The target was the FCP1 homology domain-containing protein from Desulfomicrobium baculatum.

Target sequence: MIDRMDVIALDLEGTLISDAESQRPRPGLRKFLVACKKMAGRVVMFTAVKEDRFRAVARSLVNRRYVPPWFENMEYISWSGFKKDLRFIPRANPELAVLVDDYPDFVLSEQVHRWIKVESFQSPYSCYDTELSRVLKILEQMNE

Starting antibody Fv, with heavy (H:) and light (L:) chains each numbered sequentially: VH: QVQLLESGAELARPGASVKLSCKASGYNFSRNIMQWVRQRPGQGLEWIGAILPRYGIIRYSQKFKGKATLTADTSSSTASMQLSSLASEDSAVYYCARLSYYEDYWGQGTSVTVSS VL: DIQMTQSPSSLSASLGGKVTITCKANQDTYYYRAWYQHKPGKGPRLLIYYTSKLASGISSRFSGSGSGRDYSFSISNLEPEDAATYYCLQESYDTLTFGGGTKLEIK

Every structure and every effect on binding described here was computed, and none was measured.

## Design 1: position 31 in both chains

Binding-wise, the H:R31E + L:Y31L variant was predicted to be severely impaired relative to the starting design, our reference. It found no reliable pose. H:Arg31, in CDR-H1, had formed a salt bridge with target Asp102 and a hydrogen bond to the Glu13 backbone, so glutamate probably faced repulsion there. L:Tyr31 had bonded through its backbone to target Ser109 and Glu110. We could not divide the blame between the substitutions.

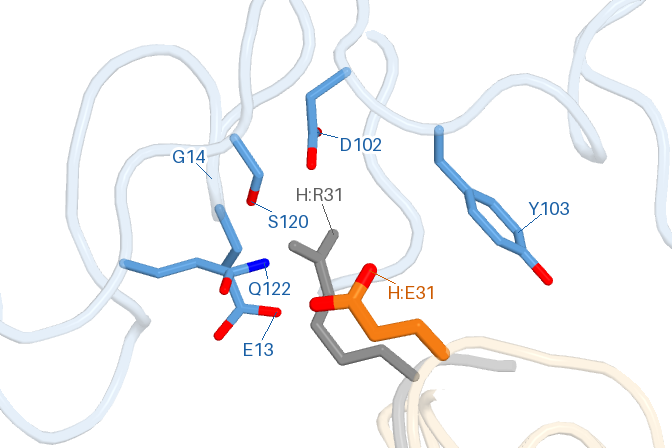
H:R31E near target Glu13 and Asp102, with the old side chain gray, the new one orange and target residues blue. Only one of the repeated predictions is pictured each time, with dashes for its possible hydrogen bonds; a bond that most other predictions lack is treated as absent in the text.

## Design 2: CDR-H2 and CDR-H3

In the presence of H:Y55E + H:S100F, predicted binding appeared sharply diminished, with no dependable pose. H:Tyr55 had hydrogen-bonded to target Glu13 and rested against Glu13, Ala48 and Val49, while H:Ser100 only grazed target Asp105. Exchanging a ring for an acid beside Glu13 looked unfavorable, though the bulky phenylalanine may also have contributed.

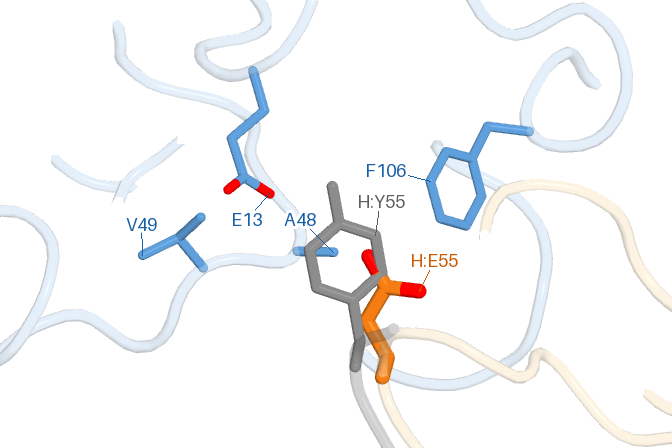
H:Y55E with target Glu13, Ala48 and Val49.

## Design 3: heavy position 33

Carrying H:I33W, the binder formed a stronger predicted interaction than the reference. Like isoleucine, this CDR-H1 tryptophan lay against target Phe82 and bonded through its backbone to Tyr103. Around it, H:Asn32 gained packing with target Tyr103, H:Trp47 with Phe82 and L:Tyr31 with Lys83. Meanwhile, H:Ile57 left Phe82, and hydrogen bonds from L:Tyr32 to Ser109 and L:Tyr93 to Asp85 disappeared.

The larger aromatic surface plausibly enclosed Phe82 better. This design became the reference.

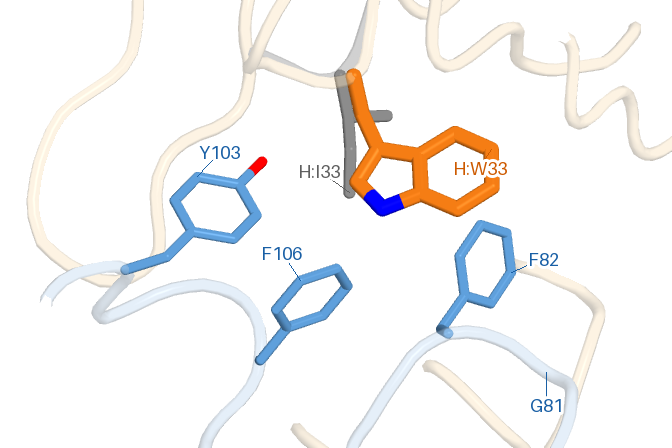
H:I33W with target Phe82 and Tyr103.

## Design 4: light position 50

The L:Y50R variant was predicted to bind far worse, and its placement was uncertain. In CDR-L2, L:Tyr50 had hydrogen-bonded to the backbone of target Val107 and leaned on Ser109 and Val112. Arginine can donate hydrogen bonds too, but its flexible, charged side chain was probably a poor substitute for the ring on this uncharged patch.

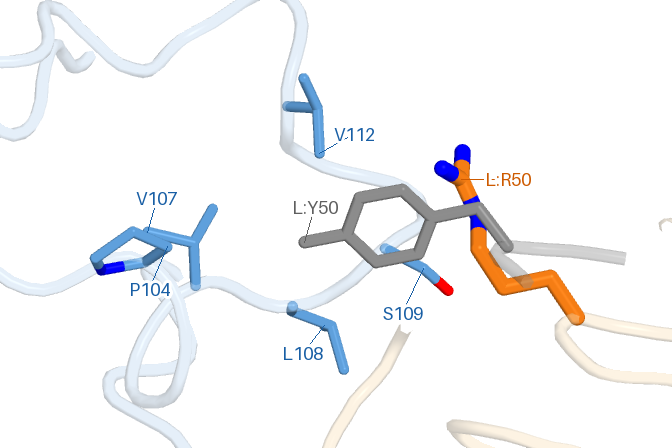
L:Y50R with target Val107, Ser109 and Val112.

## Design 5: heavy positions 55 and 101

With H:Y55I + H:Y101E, modelled binding appeared greatly diminished, and no convincing pose emerged. Isoleucine could not supply the hydrogen bond from H:Tyr55 to target Glu13. In CDR-H3, H:Tyr101 had covered target Pro104 and bonded through its backbone to Asp105, so glutamate would bring like charges together. Either substitution could have been responsible.

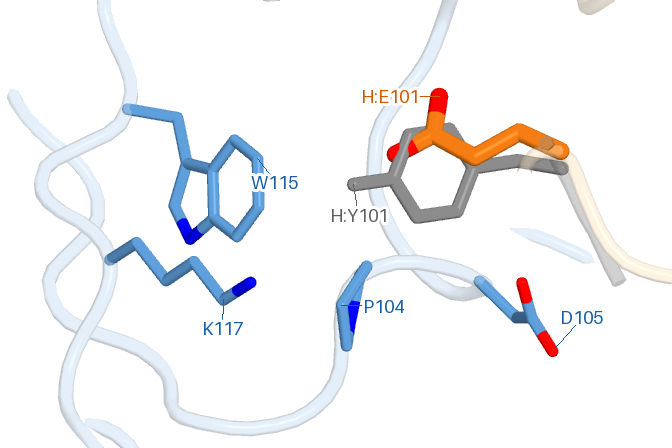
H:Y101E near target Pro104 and Asp105, with the variant laid onto the earlier design's pose.

## Design 6: heavy positions 31 and 59

Carrying H:R31I + H:R59M, the binder had a much weaker predicted interaction than the reference. H:Arg31 had engaged target Glu13, Asp102 and Tyr103, whereas isoleucine merely brushed Tyr103. H:Arg54 also lost its salt bridge to target Glu21. In CDR-H2, H:Met59 kept the old packing against target Phe82 and added Gly81, making position 31 the likelier, though unproven, culprit.

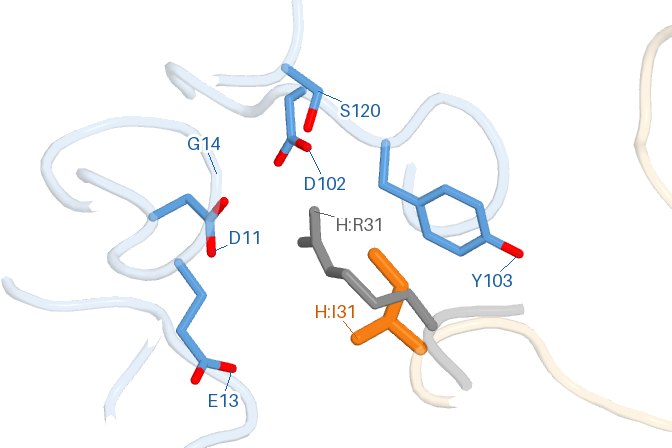
H:R31I with target Glu13, Asp102 and Tyr103.

## Design 7: CDR-H3 and CDR-L1

Binding-wise, the H:Y101N + L:Y32N variant was predicted to be improved. H:Asn101 gave up the tyrosine's packing on target Pro104 but kept the backbone bond to Asp105. It also settled against Asp105 and hydrogen-bonded to target Lys83 and the Val107 backbone. A compact amide, both donor and acceptor, seemed well suited to these polar partners.

L:Tyr32 had only skimmed target Lys83 and Ser109, and L:Asn32 made no lasting contact. The contacts pointed to the heavy-chain substitution, but neither was tested alone. Both entered the new reference.

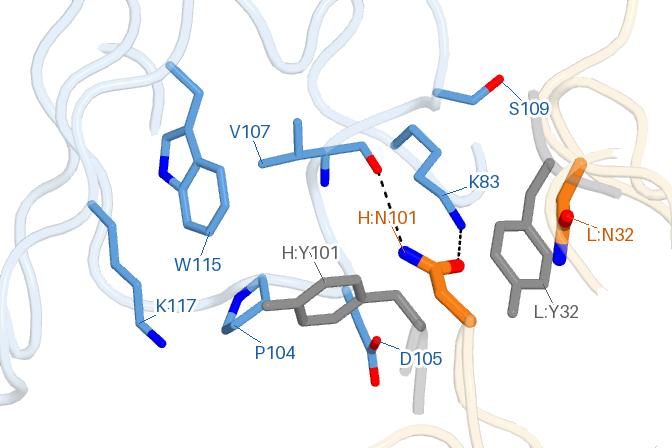
H:Y101N + L:Y32N with target Lys83, Asp105, Val107 and Ser109.

## Design 8: heavy position 31

In the presence of H:R31S, computed binding appeared sharply diminished, without a trustworthy pose. This time the loss of H:Arg31 stood alone. Serine is polar, but it lacks the reach and charge to bridge to target Asp102. Together with the glutamate and isoleucine variants, this suggested that the acidic patch called for a long, positive side chain.

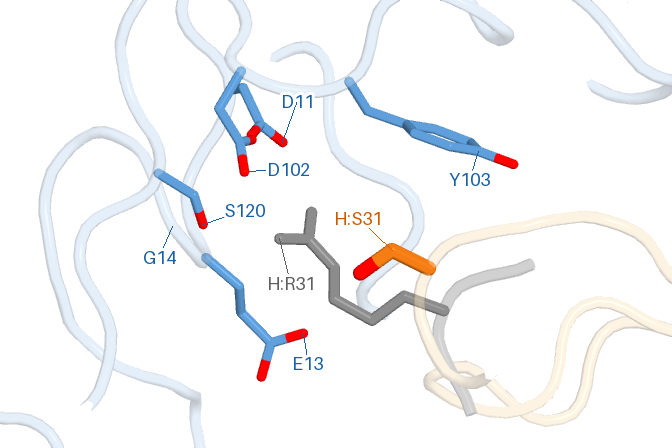
H:R31S with target Glu13, Asp102 and Tyr103.

## Design 9: heavy position 99

Carrying H:L99F, the binder was predicted to hold the target far more weakly than the reference did. Neither side chain at this CDR-H3 position made steady contact with the target, yet H:Asn101 lost its bond to the target's Val107 backbone. The ring may have disturbed the loop, although the contacts hardly explained so large a drop.

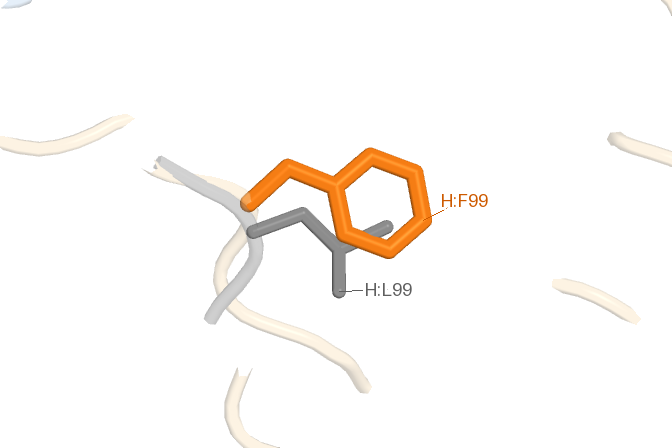
H:L99F, with no target residue close enough to be drawn.

## Design 10: CDR-L1 and CDR-L3

For L:Y31W + L:T95W, predicted binding was severely impaired and the pose was unresolved. By now, L:Tyr31 nestled against target Lys83, Asp85 and Leu108 and hydrogen-bonded to Asp85, while L:Thr95 lightly touched target Phe82. Tryptophan removed the hydroxyl at one site and added bulk at both, and either site might have spoiled the fit.

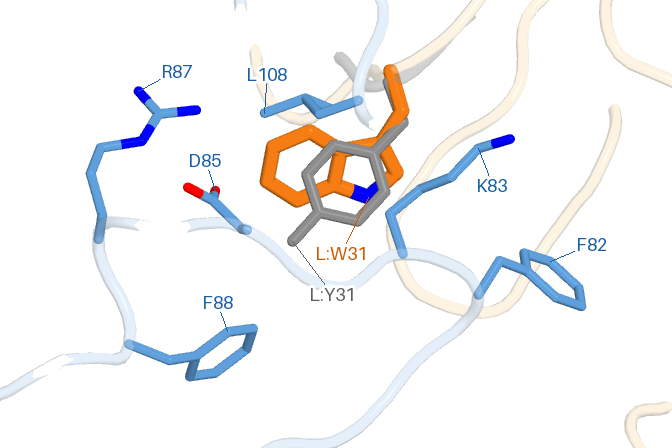
L:Y31W with target Lys83, Asp85 and Leu108.

## Design 11: light position 96

With L:L96M, modelled binding appeared diminished. Both side chains packed against target Phe82 from CDR-L3. L:Tyr30 gained contact with target Glu110, while L:Tyr31 lost its hydrogen bond to Asp85. Branched leucine perhaps braced Phe82 better than flexible methionine did.

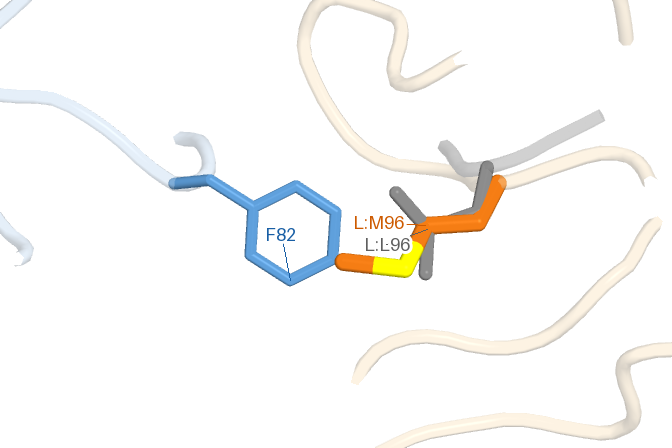
L:L96M with target Phe82.

## Design 12: heavy position 98

Carrying H:R98H, the binder made a weaker predicted interaction than the reference. This CDR-H3 arginine had formed a salt bridge with target Asp105 in the starting design, but now only grazed it, as did histidine. L:Tyr50 lost its bond to the target's Val107 backbone. A positive charge near Asp105 may still have helped without close contact.

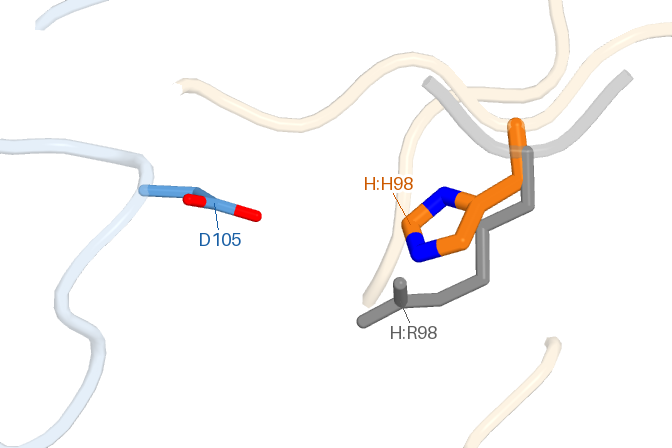
H:R98H with target Asp105.

## Design 13: light position 92

Binding-wise, the L:S92L variant was predicted to be heavily impaired. Serine and leucine alike made only glancing contact with target Phe82, and the L:Tyr50 bond to Val107 again vanished. Leucine may have crowded CDR-L3, but the contacts left the size of the loss unexplained.

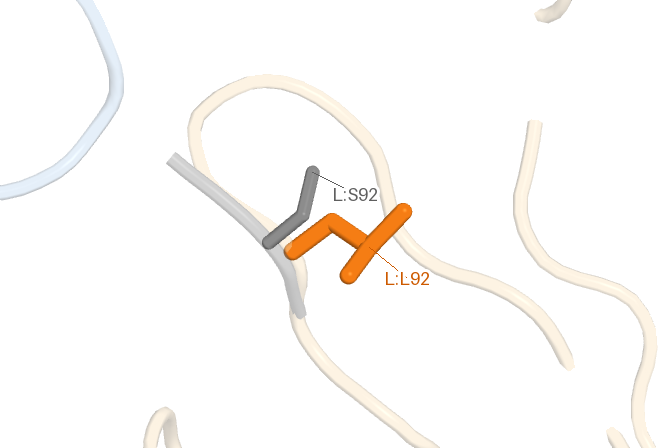
L:S92L, with no target residue near enough to be shown.

## Design 14: light position 93

In the presence of L:Y93R, predicted binding appeared essentially unaffected, and the reference stayed. Arginine retained packing on target Ser80 and the backbone-to-backbone bond with Phe82, but gave up the tyrosine's hydrogen bond to Ser80 and packing with Gly81 and Phe88. The backbone seemed to matter more here than the ring.

The bonds from L:Tyr31 to target Asp85 and L:Tyr50 to Val107 also went, so their loss alone probably did not explain the earlier declines.

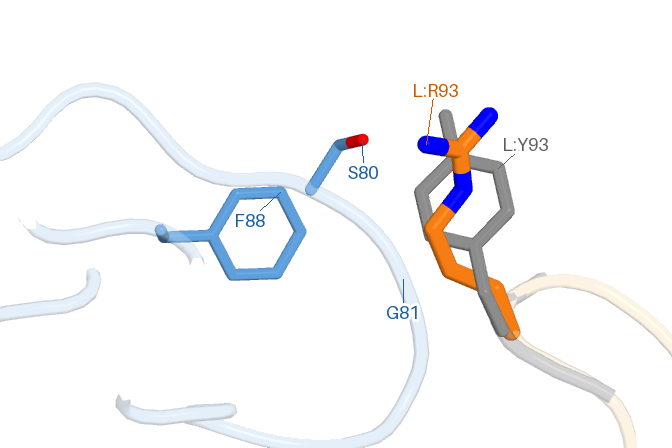
L:Y93R with target Ser80, Gly81 and Phe88.

## Design 15: heavy position 55

Carrying H:Y55L, the binder formed a far weaker predicted interaction than the reference. The pose shifted, and leucine had no steady target contact in place of the tyrosine's hold on Glu13, Ala48 and Val49. As glutamate and isoleucine had hinted, this site seemed to need a ring and hydroxyl that hydrophobicity alone could not replace.

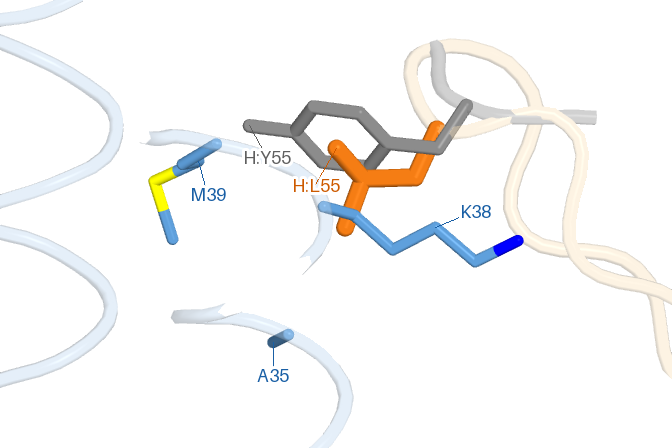
H:Y55L near target Ala35, Lys38 and Met39, with the earlier binder laid onto the variant's pose.

## Design 16: heavy positions 32 and 99

The H:N32S + H:L99F variant showed impaired predicted binding, though less so than H:L99F alone. H:Ser32 kept the asparagine's hydrogen bond to target Tyr103 but not its packing, and H:Phe99 remained out of steady contact. H:Asn28 and H:Arg31 gained packing on Tyr103, and H:Trp33 bonded to the target's Phe82 backbone.

However, H:Asn101 lost its backbone bond to target Asp105, L:Tyr31 its packing on Lys83, and L:Tyr50 its bond to Val107. Serine may have partly offset the phenylalanine's cost.

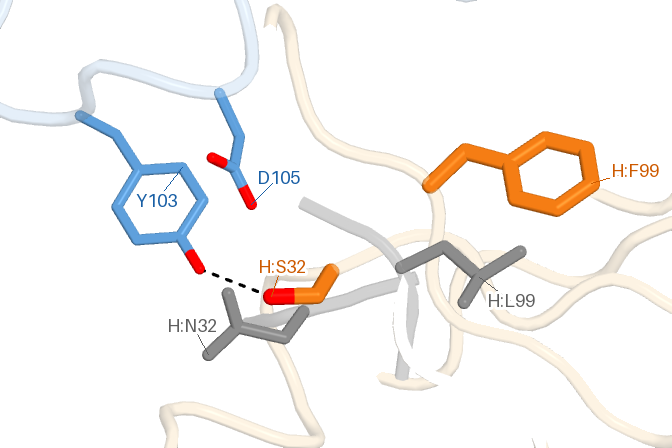
H:N32S + H:L99F with target Tyr103 and Asp105.

## What the predictions favored

The best design overall was design 7, carrying H:I33W + H:Y101N + L:Y32N. It had a confidently modelled interface and better predicted binding than the start.

Final sequence: VH: QVQLLESGAELARPGASVKLSCKASGYNFSRNWMQWVRQRPGQGLEWIGAILPRYGIIRYSQKFKGKATLTADTSSSTASMQLSSLASEDSAVYYCARLSNYEDYWGQGTSVTVSS VL: DIQMTQSPSSLSASLGGKVTITCKANQDTYYNRAWYQHKPGKGPRLLIYYTSKLASGISSRFSGSGSGRDYSFSISNLEPEDAATYYCLQESYDTLTFGGGTKLEIK

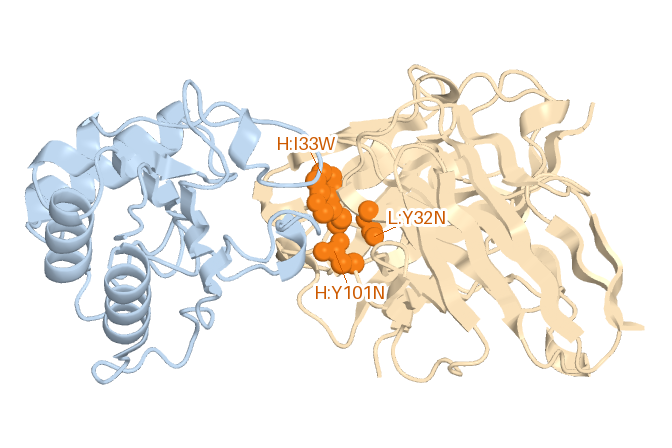
The whole final complex, with the target pale blue, the binder pale orange and side chains differing from the start as orange spheres.

The predictions favored surrounding target Phe82 with aromatic and hydrophobic side chains, notably H:Trp33, H:Trp47 and L:Leu96. At the acidic patch of target Glu13, Glu21 and Asp102, they favored arginine at H:31 and tyrosine at H:55, with H:Arg54 adding salt bridges.

Around target Lys83, Asp105 and Val107, the preferred design offered a small neutral amide at H:101, introduced together with L:Asn32, and a salt bridge from L:Glu91 to Lys83. It kept tyrosines at L:31, beside target Asp85 and Leu108, and at L:50, beside Val107 and Ser109. Position L:93 accepted either tyrosine or arginine.

The predictions argued against placing acids beside the target's acids, removing the arginines at H:31 or H:98, and replacing the tyrosines at H:55 or L:50. They also disfavored extra bulk at H:99 and L:92, even though those positions had little direct contact with the target.